Q: What is the target, and where does the binder sit?

A: The target is uS11, a protein of the small ribosomal subunit. An 80-residue helical minibinder lies against its strands and the neighboring helices and loops. All structures and binding changes here are computed by a model, not measured.

Q: The target sequence is: MAKDATRIRRRERKNIASGIAHVNSSFNNTTITITDAQGNAIAWSSAGTMGFKGSRKSTPYAAQVAAEDVAKKAQEHGMRTLEVEVAGPGSGRESALRALQAAGFTVTSIRDVTTIPHNGCRPRKRRRV

The starting binder is: GREYRRRVFAMVEEIFERAQLYQEAEDDGEEIEVFTRRELERFARDLEAAMRDPIFSGAEKFEFKLVLIIVRTILKKLDQ

The two are predicted to dock like this:
Amino acid sequence: MAKDATRIRRRERKNIASGIAHVNSSFNNTTITITDAQGNAIAWSSAGTMGFKGSRKSTPYAAQVAAEDVAKKAQEHGMRTLEVEVAGPGSGRESALRALQAAGFTVTSIRDVTTIPHNGCRPRKRRRV
Amino acid sequence: GREYRRRVFAMVEEIFERAQLYQEAEDDGEEIEVFTRRELERFARDLEAAMRDPIFSGAEKFEFKLVLIIVRTILKKLDQ
Repeated sequence: MAKDATRIRRRERKNIASGIAHVNSSFNNTTITITDAQGNAIAWSSAGTMGFKGSRKSTPYAAQVAAEDVAKKAQEHGMRTLEVEVAGPGSGRESALRALQAAGFTVTSIRDVTTIPHNGCRPRKRRRV
Repeated sequence: GREYRRRVFAMVEEIFERAQLYQEAEDDGEEIEVFTRRELERFARDLEAAMRDPIFSGAEKFEFKLVLIIVRTILKKLDQ
């Protein structure tokens, strides 16, 4: 019988000592996704799933709560070291960073990617001089 | 334009809520169907389209990219 749905498996516990925390503090939500070096998602959380509503989802406190939740999940994989990428206008990036550090992670780098465009500039010349 | 923006953000919120349920079920070892492959493939296409649309800002597109990473991770697990 063909299956077209997700199947829940026992969680794979890999010893993943380092990863990348992607903190997105948008107008609509604060989301935090932790990936390994290959870009696979290890754990994720958001202010919305932590119960925050409306504009409160992009506040410093909401960022702290989401960061605490995802930190616990990542630590179950043995993670100790993070690179952090932050995006969005939100004031919560410092709060998320502090929460990750307070959870015991060593933060090796912090990169603000808020305004780095996707490679979306068209490859055509505008005007010849 | 505003209607499309609303639909995309509603979809992103839905994906994240269901992805959280998936993560919780995975941790508990429960056998439940949270997504179908067809749904995940549709979400991926819609996210990719939103990432190309200039109506969204760079920060908004970064959020879509992160949600897309989650969708693709779950798709990979489905194939295993």

The first trial is Glu31Leu, replacing a binder loop residue that forms a salt bridge with target Arg7. What does it do to affinity?

A: Nothing meaningful; predicted affinity holds steady. Leu31 has no lasting contact and the binder shifts, so the bridge seems dispensable. The starting design remains the parent, the best design so far, on which each trial is built.

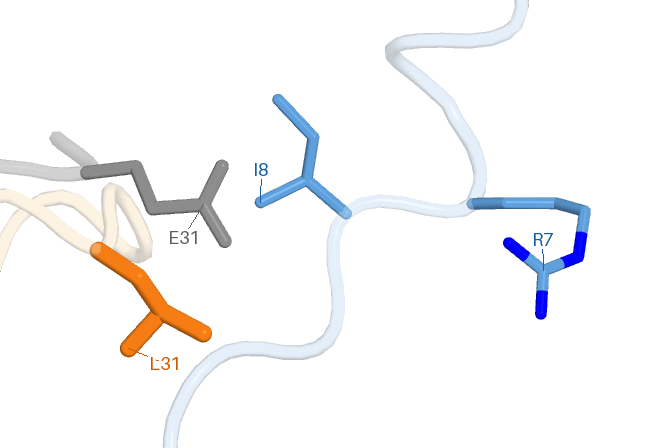
Glu31Leu is shown near target Arg7 and Ile8, with the old side chain gray, the new one orange and target residues blue. Here and below, any dashes link polar atoms that lie close in one sampled model; the discussion ignores those that don't recur across predictions.

Q: In helix 1, binder Glu26 grazes target Ile8. Does Glu26Asp gain or lose affinity?

A: Neither; predicted affinity is conserved. The shorter acid gives up a contact that probably contributes little.

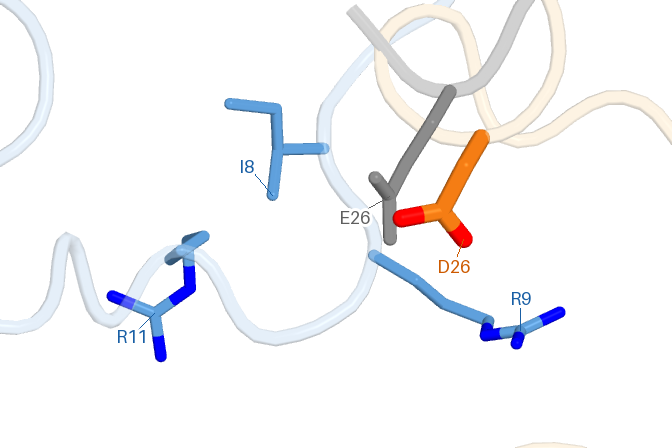
Glu26Asp is shown with target Ile8, Arg9 and Arg11.

Q: In helix 3, binder Ala59 brushes target Asn24. Does Ala59Ser hold on as well as the parent?

A: Yes, just as well in the model. Serine adds a hydroxyl but finds no steady partner on the target.

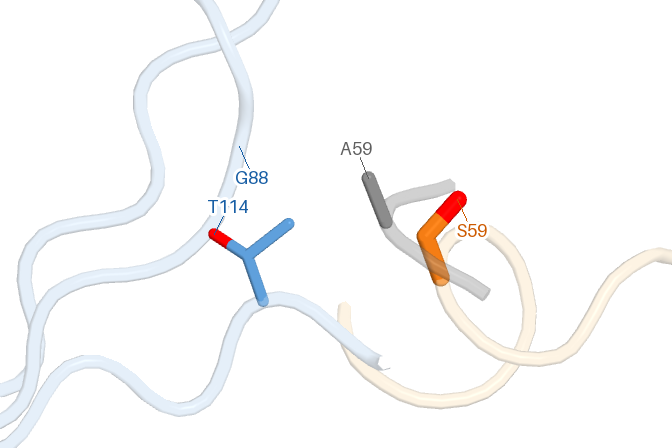
Ala59Ser is shown with target Gly88 and Thr114.

Q: Binder Ala25, in helix 1, just reaches target Ile8. What does Ala25Ser do to affinity?

A: Predicted affinity stays level. Ser25 makes no persistent contact, suggesting a peripheral position.

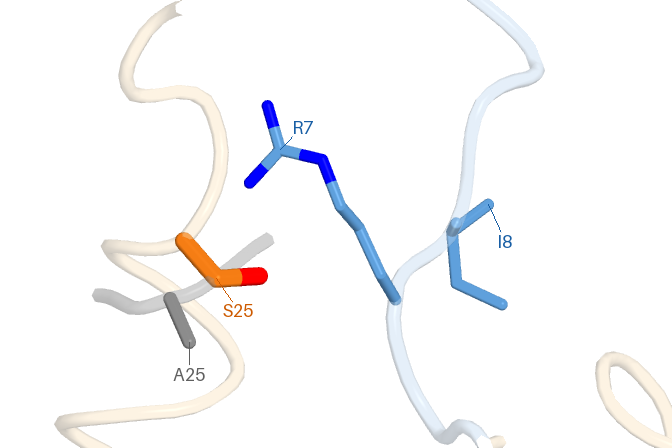
Ala25Ser appears beside target Arg7 and Ile8.

Q: Binder Leu78, in helix 3, rests on target Ala5. Is affinity gained or lost with Leu78Met?

A: Neither, by prediction. Met78 loses that contact, but the pose moves: binder Gln20 hydrogen-bonds to target Lys73, and binder Ile70 meets target Thr33. These changes may offset each other.

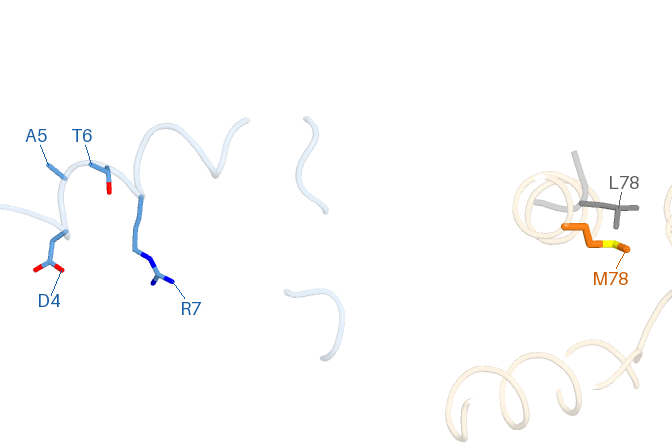
Leu78Met is shown with target Asp4, Ala5, Thr6 and Arg7.

Q: Binder Lys76, in helix 3, hydrogen-bonds to target Asn40. Does Lys76Leu still hold on as well?

A: Yes, modelled binding is about equal. Leucine only skims that asparagine. The lost bond may be worth little because water competes for such polar groups.

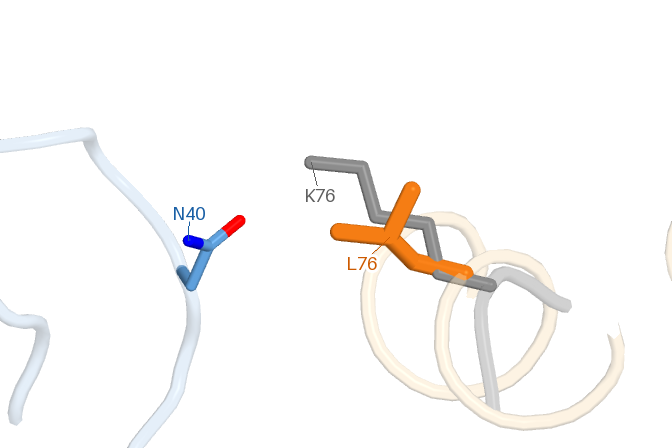
Lys76Leu appears beside target Asn40.

Q: Binder Glu63, in helix 3, lightly contacts target Asn24. How does Glu63Asp affect affinity?

A: Computed affinity holds steady. Asp63 hydrogen-bonds to that asparagine, so an added bond need not bring a benefit.

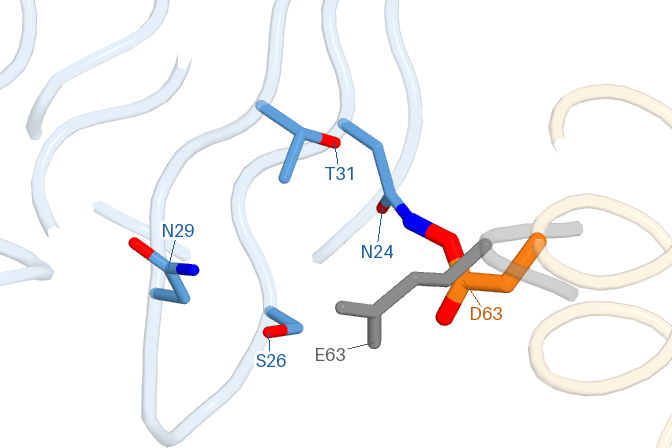
Glu63Asp is shown with target Asn24, Ser26, Asn29 and Thr31.

Q: In the binder's loop, Glu33 grazes target Thr6, and Phe35 grazes target Ala5 and Thr6. Does Glu33Pro/Phe35Gly gain or lose affinity?

A: Neither is predicted. Both positions lose contact, the binder shifts, and its Phe62 leaves target Asn24. These loop side chains seem to carry little of the interface.

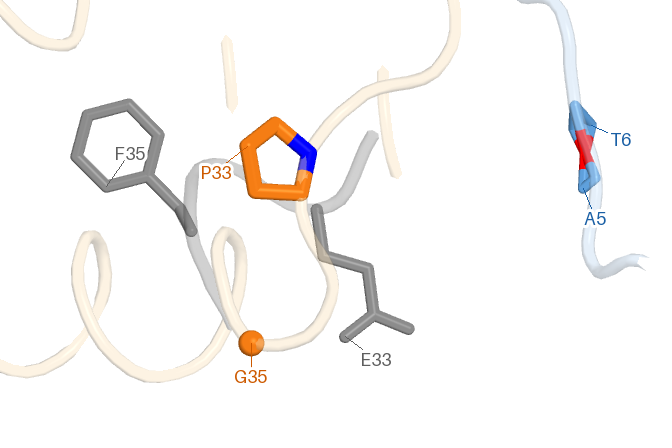
Glu33Pro/Phe35Gly appears with target Ala5 and Thr6.

Q: Ala59Thr replaces the binder alanine that brushes target Asn24. Does it hold on as well as before?

A: Yes, just as well in the prediction. Thr59 only skims target Thr114, probably too lightly to matter. The parent is still the starting design.

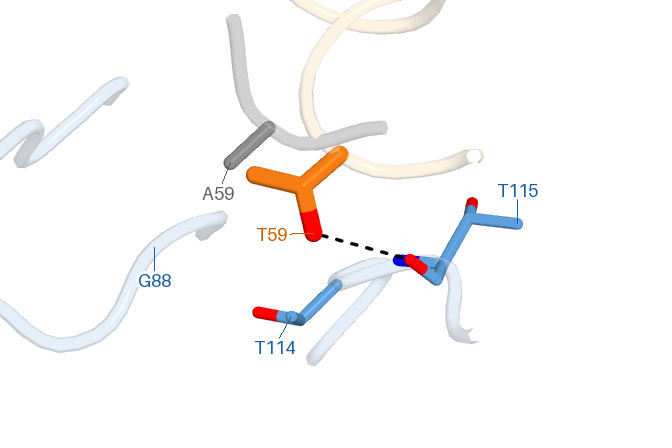
Ala59Thr is shown with target Gly88, Thr114 and Thr115.

Q: Binder Phe62, in helix 3, lies against target Asn24, Ala87 and Val113. What does Phe62His do to affinity?

A: It raises predicted affinity, and this variant becomes the parent. His62 touches the same residues more lightly, while binder Ile70 settles on target Thr33. A smaller, polar ring may suit this partly polar patch better.

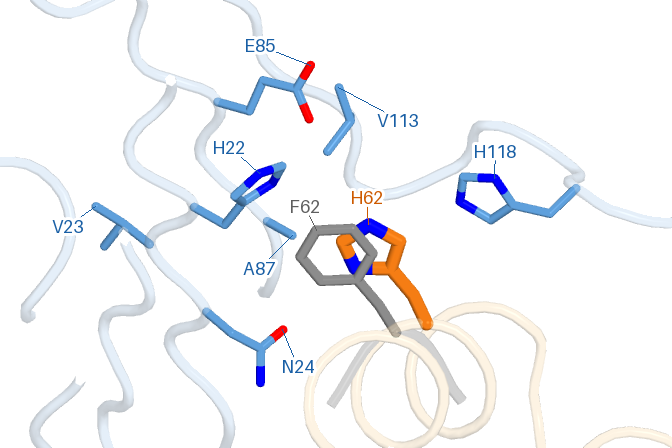
Phe62His is shown among target residues including Asn24, Ala87 and Val113.

Q: Binder Phe16, in helix 1, presses on target Thr31, Trp44, Ser45 and Ser46. Does Phe16Met gain or lose affinity?

A: It gains a great deal in the model and is carried forward. Met16 only brushes those residues and target Thr49. Elsewhere, binder His62 and the backbone of binder Ala59 now hydrogen-bond to target Asn24, with the histidine also packing there. Binder Ile70 leaves target Thr33, and binder Ile74 leaves target Trp44. Replacing a rigid ring with a flexible chain may let helix 3 seat better.

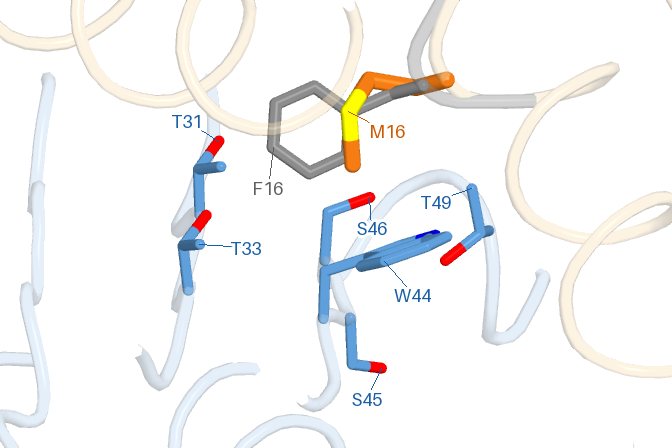
Phe16Met appears with target Thr31, Thr33, Trp44, Ser45, Ser46 and Thr49.

Q: With the backbone of binder Ala59 now bonded to target Asn24, does Ala59Asp hold on as well?

A: Yes, about equally by prediction, so the parent stays. Asp59 rests on target Pro89 without that bond, and the backbone of binder Asp27 bonds to target Arg10. Gains and losses may cancel.

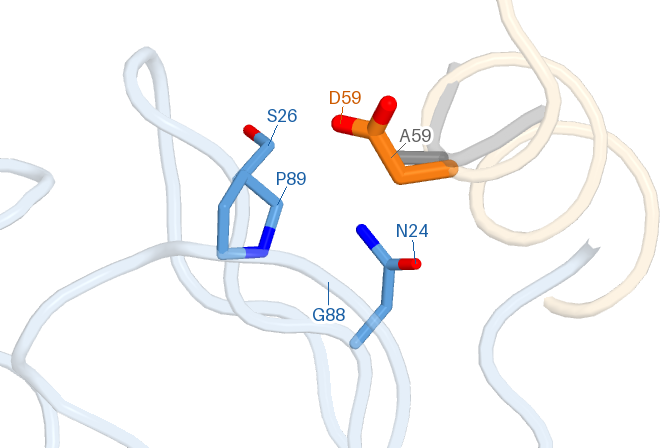
Ala59Asp is shown with target Asn24, Ser26, Gly88 and Pro89.

Q: In helix 3, binder Glu63 skims target Asn24, Ser26, Asn29 and Thr31, while binder Leu66 sits against target His22, Asn24 and Thr31. What does Glu63Arg/Leu66Tyr do to affinity?

A: It lowers predicted affinity sharply, and the pair is dropped. Arg63 leans on target Asn24, and Tyr66 packs against and hydrogen-bonds to target His22. Binder Ile70 and Ile74 regain their lost contacts, but binder His62 stops packing against target Asn24. The larger side chains may crowd this patch, though neither can be blamed alone.

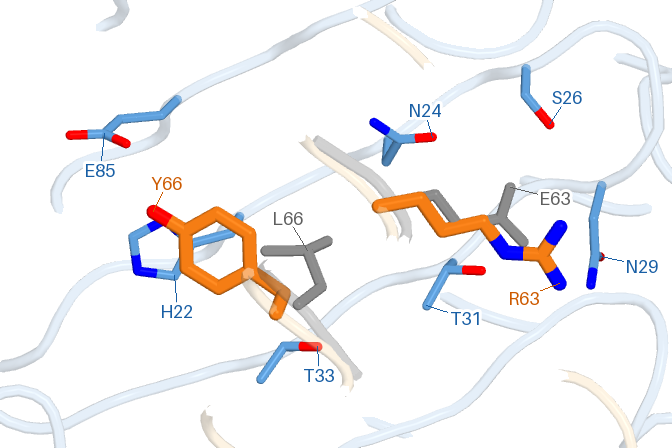
Glu63Arg/Leu66Tyr is shown among target residues including His22, Asn24 and Thr31.

Q: Ala59Val changes the binder alanine whose backbone bonds to target Asn24. Does it gain or lose affinity?

A: It gains predicted affinity and becomes the parent. Val59 keeps the bond and nestles against target Ser26, Gly88 and Pro89, although binder Leu66 leaves target Asn24. It probably helps by adding nonpolar packing while retaining the bond, which aspartate does not. The serine and threonine variants come from a different parent, so they compare less directly.

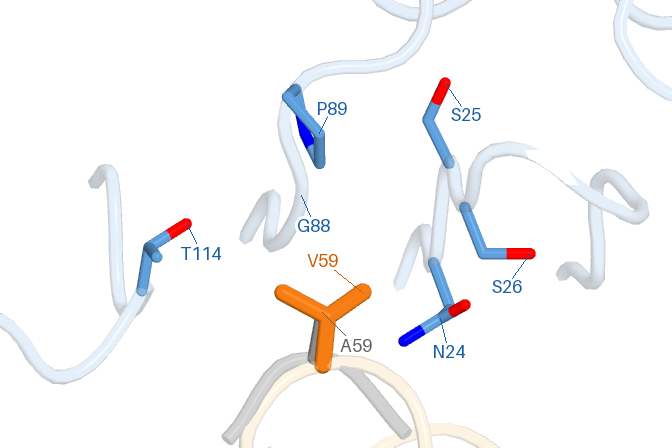
Ala59Val appears among target residues including Asn24, Ser26, Gly88 and Pro89.

Q: Binder His62 hydrogen-bonds to target Asn24 and lies against it and target Ala87. Does His62Tyr hold on as well?

A: No, it is predicted to hold on less well, so histidine stays. Tyr62 bonds to target His22 instead and contacts target Asn24, Ala87 and Val113. Binder Val59 loses its backbone bond, and binder Leu66 leaves target Thr31. Like phenylalanine, tyrosine may be too bulky here.

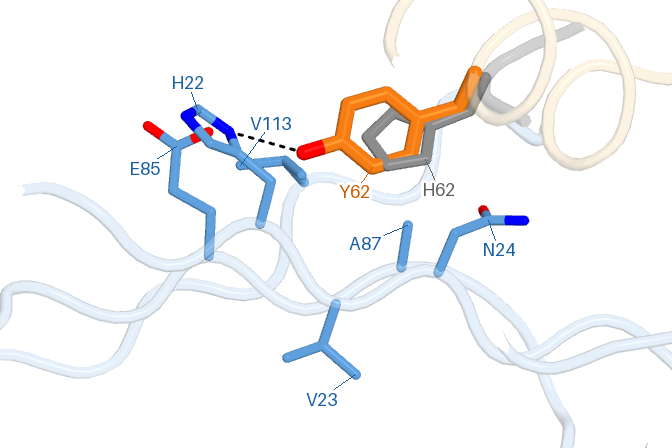
His62Tyr is shown among target residues including His22, Asn24, Ala87 and Val113.

Q: In helix 1, binder Asp27 sits near the like-charged target Glu76, and binder Asp28 has no lasting contact. What does Asp27Leu/Asp28Ala do to affinity?

A: It raises computed affinity, and both substitutions are kept. Leu27 fits against target Lys73, Glu76 and His77, and binder Gln23 gains contact with target Ala43. Trading repulsion for packing is a plausible reason, but the trial does not separate the two substitutions.

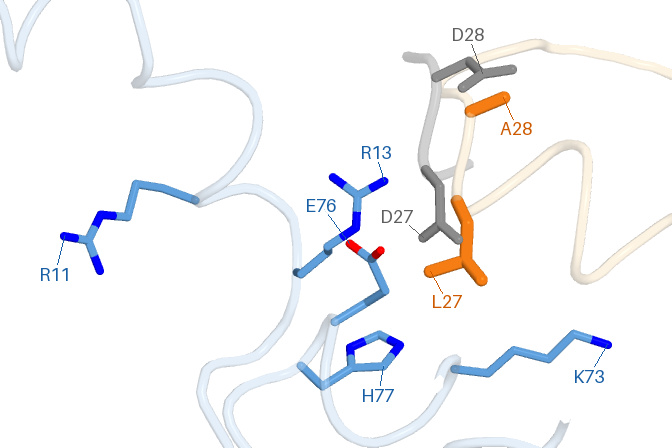
Asp27Leu/Asp28Ala appears with target Arg11, Arg13, Lys73, Glu76 and His77.

Q: Binder Gln23, in helix 1, lies against target Ala43, Trp44 and Lys73 and hydrogen-bonds to the tryptophan's backbone. Does Gln23Val gain or lose affinity?

A: It loses much predicted affinity, so the parent stays. Of those contacts, Val23 keeps only the packing against target Trp44. The pose shifts and binder Leu27 leaves target Lys73, while binder Glu13 forms a salt bridge with target Lys57. The likely cause is that valine lacks glutamine's reach and hydrogen-bonding amide.

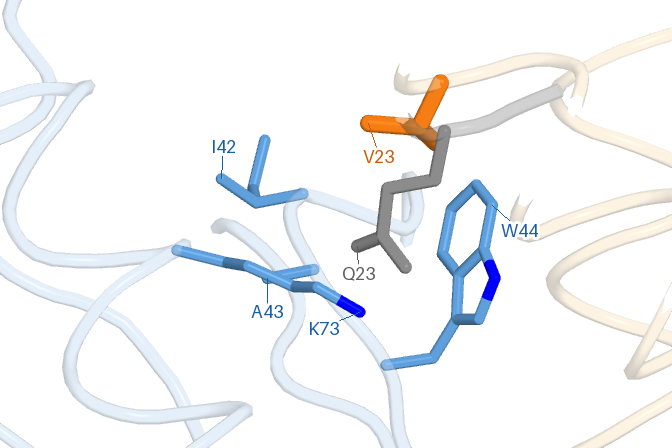
Gln23Val is shown with target Ile42, Ala43, Trp44 and Lys73.

Q: Which design is best overall?

A: It is Phe16Met/Asp27Leu/Asp28Ala/Ala59Val/Phe62His, predicted to bind far better than the start, with a confidently modelled interface.

Its sequence is: GREYRRRVFAMVEEIMERAQLYQEAELAGEEIEVFTRRELERFARDLEAAMRDPIFSGVEKHEFKLVLIIVRTILKKLDQ

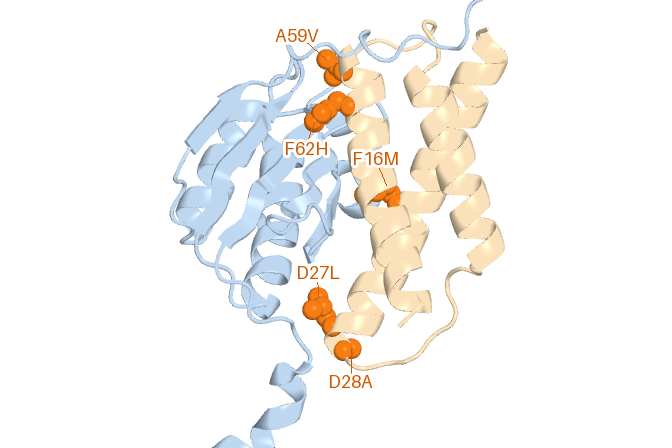
The whole final complex shows the target in pale blue and the binder in pale orange, with side chains that differ from the start as orange spheres.

Q: What does this target want from a binder?

A: The predictions favor two helices anchored around target Trp44 and Asn24. On binder helix 1, Ala19, Tyr22 and Gln23 surround the tryptophan, with the long, polar glutamine bonding to its backbone, while Gln20 bonds to the backbone of target Thr49. Flexible methionine is preferred to phenylalanine at 16, and leucine with alanine to the acidic pair at 27 and 28.

On binder helix 3, they favor compact, nonpolar valine at 59 and histidine's small polar ring at 62, both residues hydrogen-bonding to target Asn24. Binder Leu66, Ile69, Ile70 and Thr73 extend the packing across target His22, Thr31, Ala41 and Trp44.

They disfavor larger rings at binder position 62, arginine at 63 combined with tyrosine at 66, and valine in place of Gln23. Substitutions facing the target's N-terminal stretch make little predicted difference.